The surface this antibody Fv covers is a highly charged helical stretch, with a neighbouring strand and loops, on CDAN1-interacting nuclease 1 from a Euryarchaeota archaeon. All structures and outcomes here are computed, not measured.

Target: MLCDYFEGEGVRFRRQEELLAEQQKEHGRPISTPDLLMIDLVEINGVPISWIDAKHFYGANLSFPRKKTKKQVGRYVDEWGTGAVVYRHGFCAGLKVGGALLLDSSPLDLSKLIQD

Starting Fv: VH: DVQLQESGPSLVKPSQTLSLTCSVTGDSITSGAWSWIRKFPGNRLEYMGYVNISGNTYYNPSLKSRISITRDTSKNQYYLDLNSVTTEDTATYYCANLRNDYWGQGTLVTVSA VL: DIVLTQSPATLSVTPGNSVSLSCRASQSVSSSLHWYQQKSHESPRLLIKYTSFRGSGIPSRFRGRGRGTRFRLSINSVETEDFGMYFCQQSFDQIDTFGGGTKLEIK

Predicted structure:
Amino acid sequence: MLCDYFEGEGVRFRRQEELLAEQQKEHGRPISTPDLLMIDLVEINGVPISWIDAKHFYGANLSFPRKKTKKQVGRYVDEWGTGAVVYRHGFCAGLKVGGALLLDSSPLDLSKLIQD
Amino acid sequence: DVQLQESGPSLVKPSQTLSLTCSVTGDSITSGAWSWIRKFPGNRLEYMGYVNISGNTYYNPSLKSRISITRDTSKNQYYLDLNSVTTEDTATYYCANLRNDYWGQGTLVTVSA
Amino acid sequence: DIVLTQSPATLSVTPGNSVSLSCRASQSVSSSLHWYQQKSHESPRLLIKYTSFRGSGIPSRFRGRGRGTRFRLSINSVETEDFGMYFCQQSFDQIDTFGGGTKLEIK
Repeated sequence: MLCDYFEGEGVRFRRQEELLAEQQKEHGRPISTPDLLMIDLVEINGVPISWIDAKHFYGANLSFPRKKTKKQVGRYVDEWGTGAVVYRHGFCAGLKVGGALLLDSSPLDLSKLIQD
Repeated sequence: DVQLQESGPSLVKPSQTLSLTCSVTGDSITSGAWSWIRKFPGNRLEYMGYVNISGNTYYNPSLKSRISITRDTSKNQYYLDLNSVTTEDTATYYCANLRNDYWGQGTLVTVSA
Repeated sequence: DIVLTQSPATLSVTPGNSVSLSCRASQSVSSSLHWYQQKSHESPRLLIKYTSFRGSGIPSRFRGRGRGTRFRLSINSVETEDFGMYFCQQSFDQIDTFGGGTKLEIK
């Protein structure tokens, strides 16, 4: 679904399964594997985005789910910069995750900054 | 500039061990995964195996226990040993880092009595 | 083992015409399929990585597409320097594999 959307918009990206295979070979384990890693320079809702990670659970402001997501996002930001977390079922108004744009299923304001 | 250079004997007798060295300049061999690939007469390519960033090795099952890949990070070199060779092991051997498209020039090894 | 089957084995073409080369995988390799060119007495040279991304310095007449098990390399307006061997390679599995190659030759 998310990959199909960005393919339909003409955005180039690498998929998580490719990143997993590559990192398993080079490092012997996964290190930093968002669902999508952008190759094209794109903005979503005016924010430059290098990666996207989709969550199939509601984005509750609970200690354990929030801490797990912050840890994961921290690895992605250190490697590739600002990204987005898509909560397919939405998230609470008070939830914050540093270094990530939080999205739900709402329409996106997508633009490409530079094309290959 | 990164350069890879294969070195070793060009002629090996059957049943002996084929031993090759890849010397890498311009990059550290601890920065990526480093492979051995061979090209048979008739233009068929075979991926033989690699050593990864952590020094772990992975081999083509077709070579079973005959293959060993090692490295010496102080010399910035990695090595191929292929045991119990036969004439079917006659090929041009390449060292390579495929992620960065680094290839040696290749060295022809003939296995002949 | 992931087997890559390339077709045709040989492709004869007059310079200026366009060609398409096929690579089929015995199981999905996602987009981890790459194309190499090898001319006589040279090392392989990366043309296309991850299905569709040209390697450094590769002319735009080389284009790749596909995903999963079916991949194609297109060469628009073949030039005389394009003749030689073309190989696909998958990097999805722990151990890479190469296709059997397509020889591109002058008609």

Numbering runs sequentially along each chain. Binder residues are marked VH or VL, and unmarked residues are the target's. Each candidate is built on the incumbent, the best design so far, and compared with it.

## VH R99H

VH R99, in CDR-H3, forms salt bridges with E22 and E26 but sits near the like-charged R14. The predicted outcome of histidine here is a loss of engagement. No reliable pose emerges, perhaps because a shorter, mostly neutral side chain cannot pair with the glutamates.

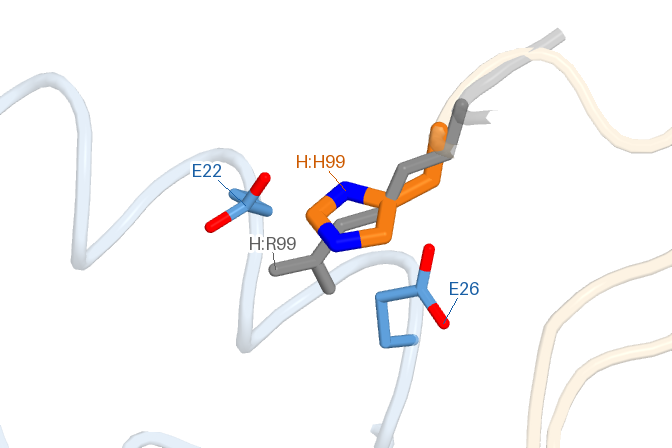
VH R99H beside E22 and E26, with the old side chain gray, the new one orange and target residues blue. Each close-up shows one of several predicted models, with close polar atoms joined by dashes; a bond that most other predictions lack is treated as absent in the text.

## VH R99K

The same arginine, between E22 and E26, becomes lysine. This is predicted to make a tighter binder, and it becomes the incumbent. Lysine keeps both salt bridges without the close approach to R14, which probably eases repulsion.

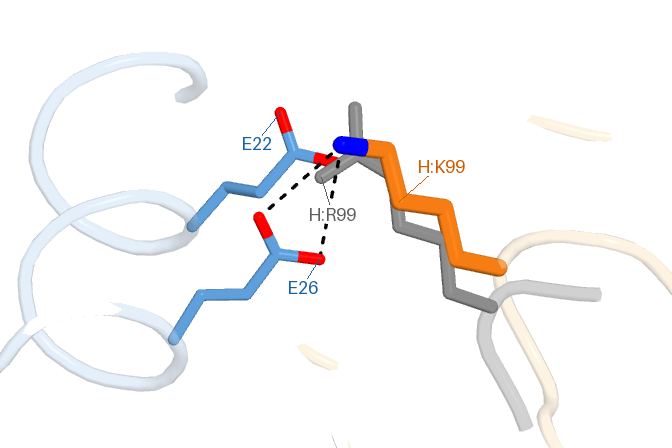
VH R99K with E22 and E26.

## VH K99N, VL Y50D

VH K99 pairs with the two glutamates, and VL Y50 in CDR-L2 hydrogen-bonds to R14 and E22. With both mutations, recognition is expected to deteriorate sharply. The complex cannot be placed confidently. Losing the positive charge and adding an acid near E22 could each hurt.

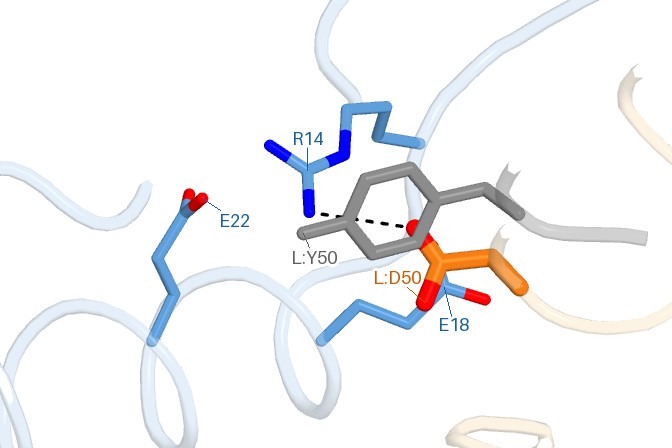
VL Y50D with R14, E18 and E22.

## VH N52Q, VL S30Y/F53V/D96I

VH N52 hydrogen-bonds to the K25 backbone and VL S30 to E17. VL F53 rests on R12 and I39, and VL D96 pairs with K25. Predicted binding is far worse than the incumbent's. There is no dependable pose, and although removing the partner for K25's charge looks costly, blame cannot be assigned.

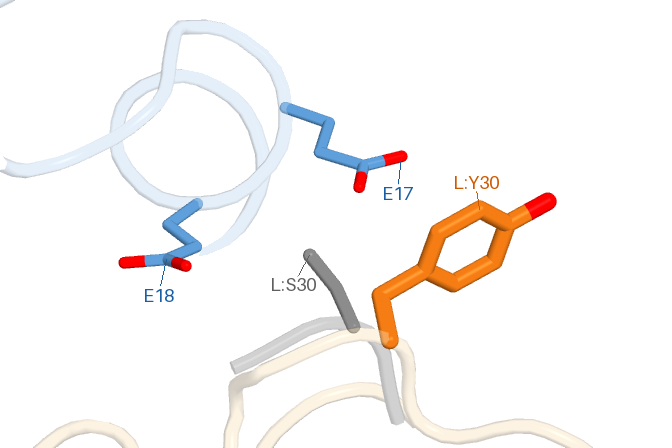
VL S30Y laid onto the earlier design's pose, with E17 and E18.

## VH I53S, VL D93G

VH I53, in CDR-H2, lies against E26 and H27 and shares a backbone hydrogen bond with E26. The backbone of VL D93, in CDR-L3, bonds to K25. On this prediction, binding gets stronger, and both mutations carry forward.

Both backbone bonds survive. The serine adds hydrogen bonds to H27 and the E26 backbone, while VH S54 now reaches the H27 backbone. A small hydroxyl seems to suit this polar helix end, though the glycine may also contribute.

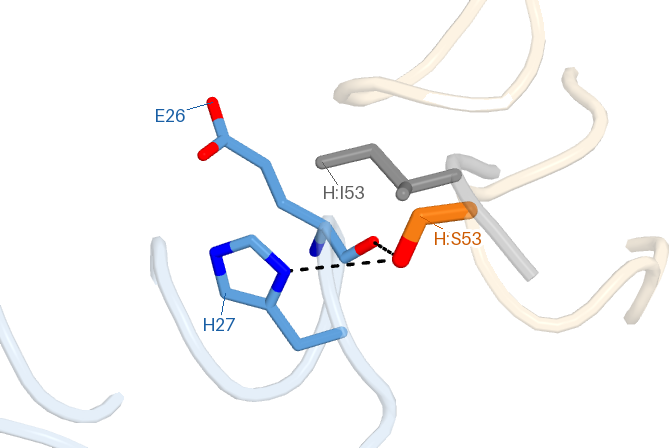
VH I53S with E26 and H27.

## VH Y50F/K99I, VL S30T/D96R

VH Y50 lies against K25, VH K99 pairs with E22 and E26, VL S30 bonds to E17, and VL D96 pairs with K25. The computed outcome is a large loss of engagement. No convincing pose forms, plausibly because one charge partner is gone and another now repels K25.

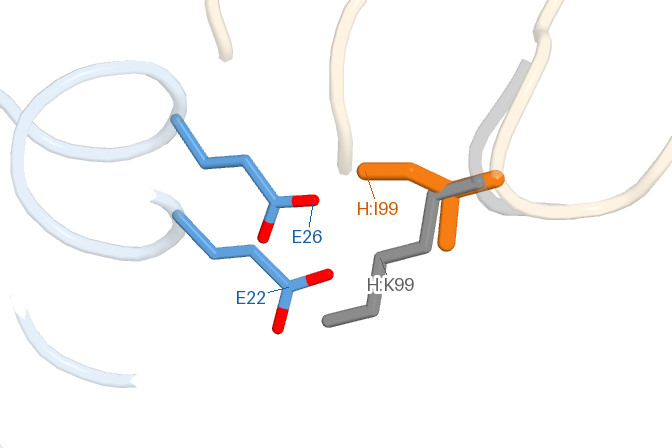
VH K99I laid onto the earlier design's pose, with E22 and E26.

## VH N52I/S54G

These CDR-H2 residues hydrogen-bond to the backbones of K25 and H27, respectively. The mutations are predicted to make a much looser binder. Isoleucine only leans on E26, glycine makes no lasting contact, and VH S53 loses its hydrogen bonds too. The loop appears to work as one network.

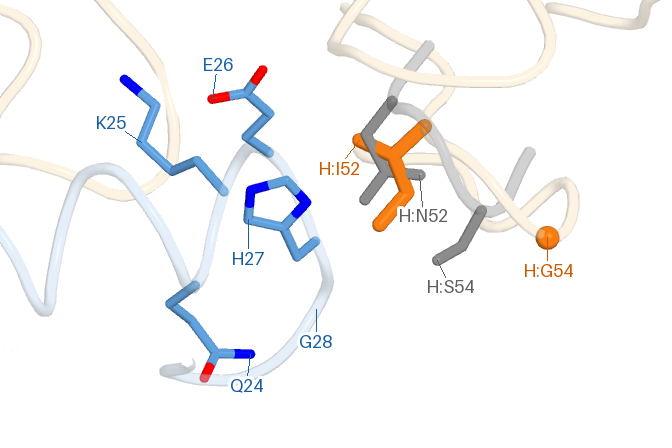
VH N52I/S54G with the target from Q24 to G28.

## VH N56Q, VL S52F/F53S/G55A

In CDR-L2, the VL S52 backbone bonds to R12, and VL F53 rests on R12 and I39. VH N56 and VL G55 have no consistent contacts. Should these mutations be made, recognition is predicted to improve, so all four join the incumbent.

VL F52 takes over the packing on R12 and I39, VL S53 grazes I39, and VH Q56 brushes Q24 and G28. The VH A33 backbone now bonds to E26, and framework VL R63 pairs with D116. However, VH K99 loses its salt bridges and VL S30 its bond to E17. The relocated ring may fit better, but no mutation is isolated.

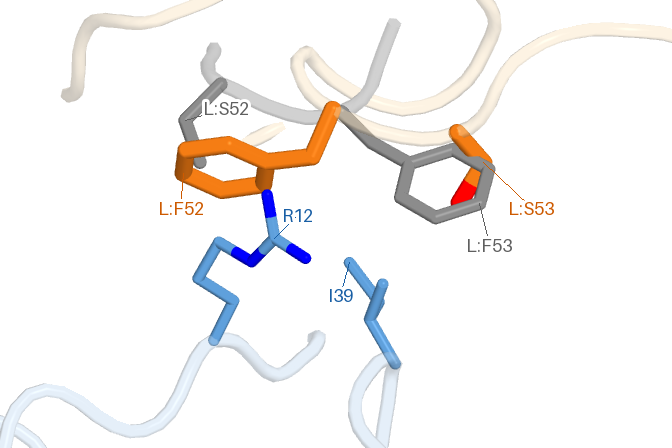
VL S52F/F53S with R12 and I39.

## VH S31G/A33V/Y50K, VL F52L

VH S31 skims H27, VH A33 contacts E26, VH Y50 lies against K25, and VL F52 covers R12 and I39. Modelled binding is far worse than the incumbent's. The pose is uncertain, with a new lysine facing K25 as one suspect.

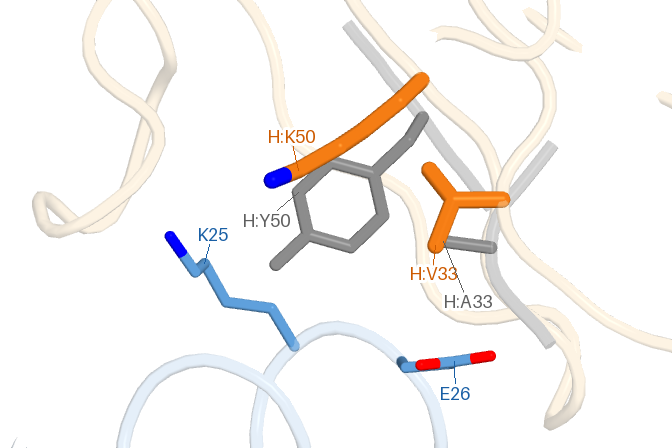
VH A33V/Y50K with K25 and E26.

## VH S53I, VL F52S

Both positions revert, giving up the serine that bonds to E26 and H27 and the ring on R12 and I39. On this prediction, binding gets weaker. Isoleucine keeps the backbone-to-backbone bond but lacks the hydroxyl, and VL S52 offers only a backbone bond to R12. VH A33 also leaves E26. At least one of the replaced residues probably matters.

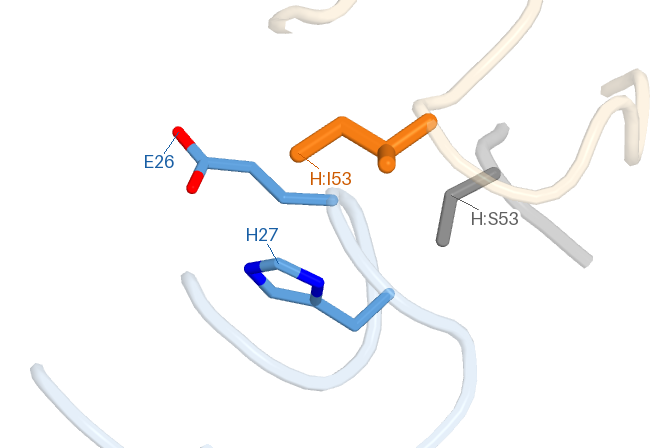
VH S53I with E26 and H27.

## VH G32S, VL S30A/F52Y/S53D

VH G32 grazes E26 and H27, VL S30 bonds to E18, VL F52 covers R12 and I39, and VL S53 skims I39. The predicted result is a loss of engagement. VH S32 gains a bond to E26, but VL A30 merely touches E18. VL Y52 keeps only R12, leaving VL D53 against I39, and a charge on that hydrophobic side chain may be unfavorable.

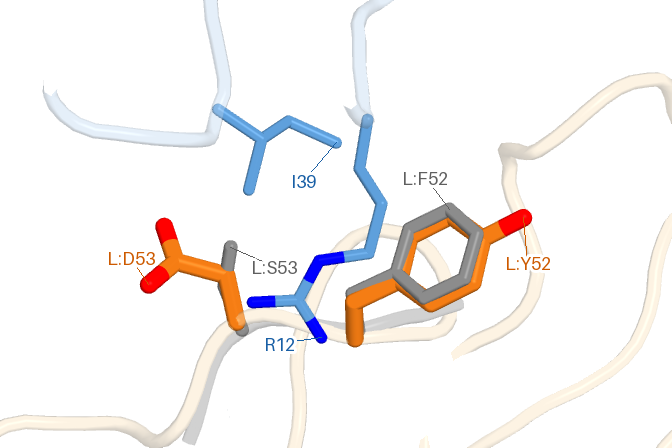
VL F52Y/S53D with R12 and I39.

## VH N52Y, VL S30T

VH N52 bonds to the K25 backbone, and VL S30 in CDR-L1 to E18. This candidate is expected to be a far looser binder. Tyrosine rests on E26 and H27 and threonine on E17, neither keeping its hydrogen bond. VH A33 and VH S53 lose backbone bonds to E26, suggesting that the ring displaces its neighbours.

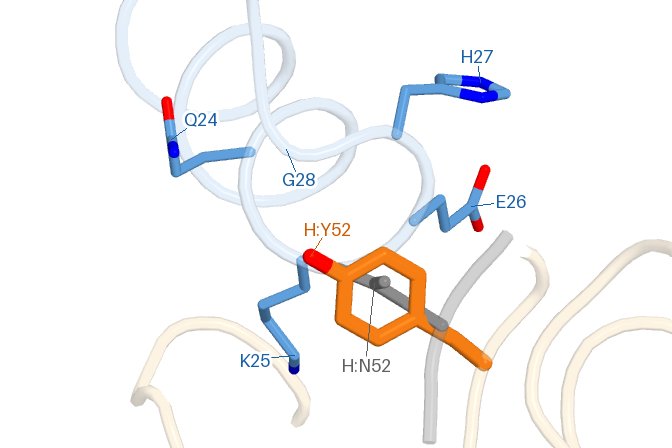
VH N52Y with the target from Q24 to G28.

## VH A33Y, VL S31R

VH A33 touches E26 and bonds to it through its backbone, while VL S31 hydrogen-bonds to E18. With these mutations, recognition is predicted to deteriorate. Tyrosine lies on K25 and E26 without the backbone bond. Arginine reaches E7 and F13 but comes near R15, and VL R63 loses its salt bridge to D116. Repulsion or crowding may outweigh the gains, which include restored VH K99 salt bridges.

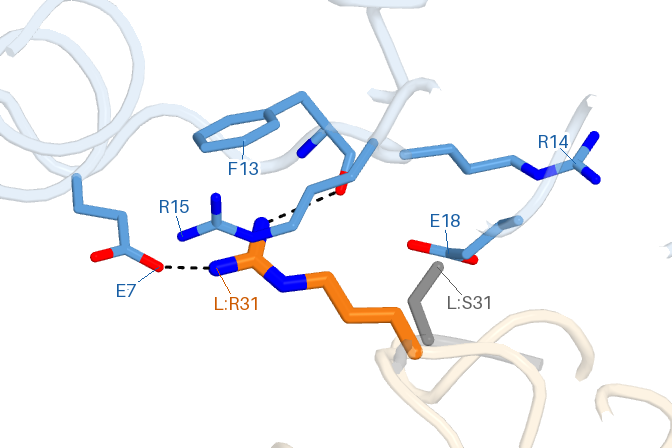
VL S31R with E7, F13, R14, R15 and E18.

## VH N52Q, VL Y50Q

VH N52 holds the K25 backbone, and VL Y50 lies on R14 and E22, hydrogen-bonding to the latter. Computed binding is worse than the incumbent's. VH Q52 bonds to the Q24 and K25 backbones, but VH A33 loses E26 and VH S53 its bond to H27. VL Q50 keeps only R14. The longer amide may shift CDR-H2, though losing the VL ring could also matter.

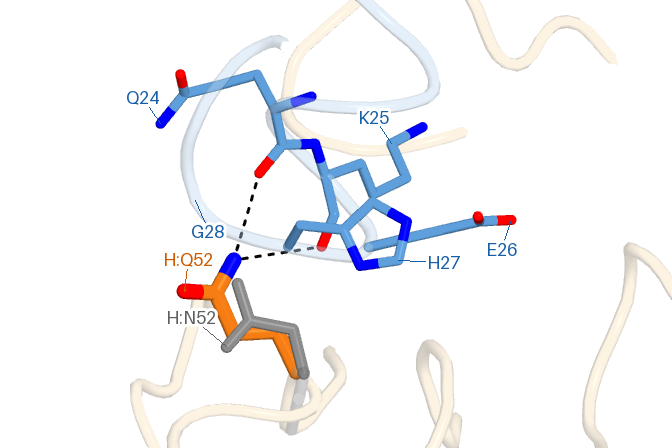
VH N52Q with the target from Q24 to G28.

## VH S31R

This CDR-H1 serine only brushes H27. On this prediction, arginine makes binding about the same, and the incumbent stays. The new side chain finds no stable partner, as expected at the rim. VH K99 regains its salt bridges while VH A33 loses its bond to E26, possibly an even trade.

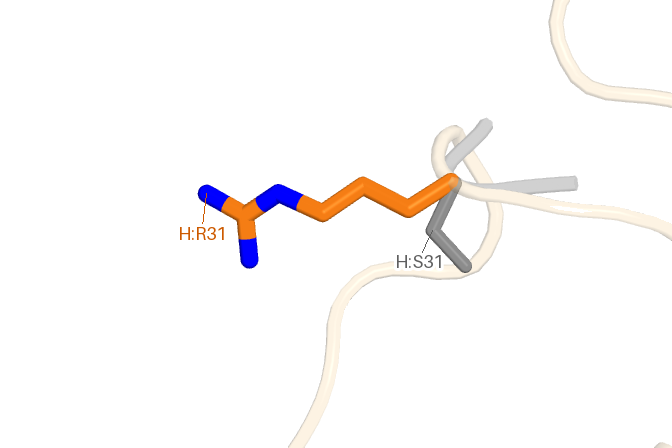
VH S31R, with no target residue close enough to draw.

## VH Y50E/N52W

VH Y50 lies against K25, and VH N52 bonds to its backbone. The modelled outcome is a large loss of engagement. Glutamate makes no lasting contact, despite the lysine nearby. Tryptophan rests on K25 and E26, while VH A33 and VH S53 lose backbone bonds to E26. Bulk again seems to disrupt the network.

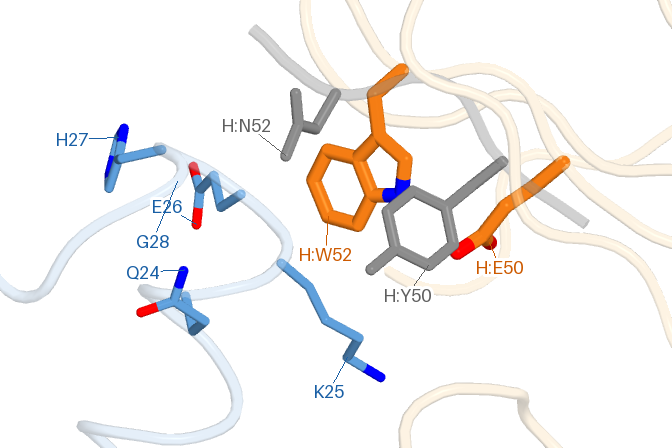
VH Y50E/N52W with the target from Q24 to G28.

## VL Y50H

The tyrosine lies on R14 and E22 and bonds to E22. Histidine is predicted to make the binder neither tighter nor looser, so it is not kept. It touches and hydrogen-bonds to R14, and VL S30 regains E17. A smaller polar ring apparently suffices.

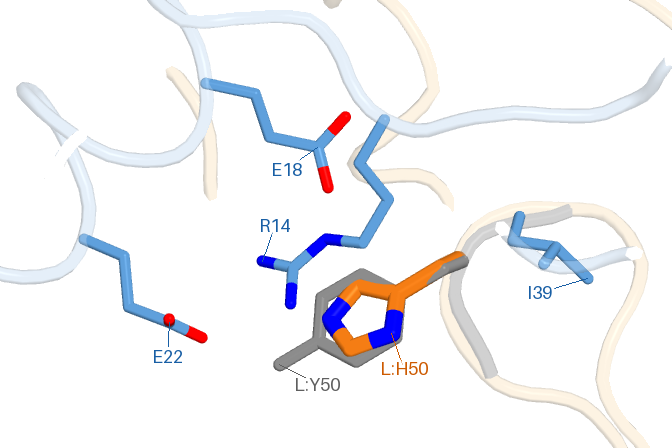
VL Y50H with R14, E18, E22 and I39.

## What the predictions favor

The best design carries VH I53S/N56Q/R99K and VL S52F/F53S/G55A/D93G. It has a confidently modelled interface and is predicted to bind far better than the starting Fv.

Final Fv: VH: DVQLQESGPSLVKPSQTLSLTCSVTGDSITSGAWSWIRKFPGNRLEYMGYVNSSGQTYYNPSLKSRISITRDTSKNQYYLDLNSVTTEDTATYYCANLKNDYWGQGTLVTVSA VL: DIVLTQSPATLSVTPGNSVSLSCRASQSVSSSLHWYQQKSHESPRLLIKYTFSRASGIPSRFRGRGRGTRFRLSINSVETEDFGMYFCQQSFGQIDTFGGGTKLEIK

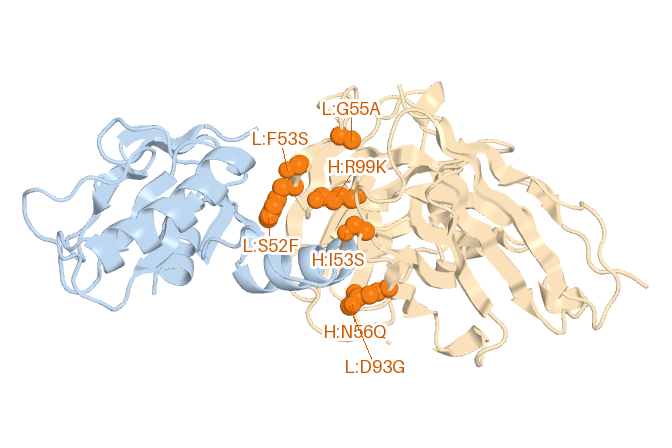
The final complex, with the target pale blue, the binder pale orange and side chains that differ from the start as orange spheres.

The predictions favor compact polar residues against K25, E26 and H27, where VH N52, S53 and S54 hydrogen-bond to the backbone and VH A33 fits alongside. K25 also takes an aromatic at VH 50, an acid at VL 96 and backbone bonds from CDR-L3. Beside E22 and E26, lysine is preferred at VH 99, although its salt bridges come and go.

Elsewhere, the favored design puts serines at VL 30 and 31 and a phenylalanine at VL 92 against E18, and another phenylalanine at VL 52 over R12 and I39. VL 50 accepts tyrosine or histidine beside R14, and VL arginines 54, 63 and 67 pair with D116 and E7.

Avoid bulky or hydrophobic residues at VH 52, uncharged ones at VH 99, and positive charges facing K25. Most of these warnings come from combined mutations, so they are less certain than the single-mutation comparisons at VH 99.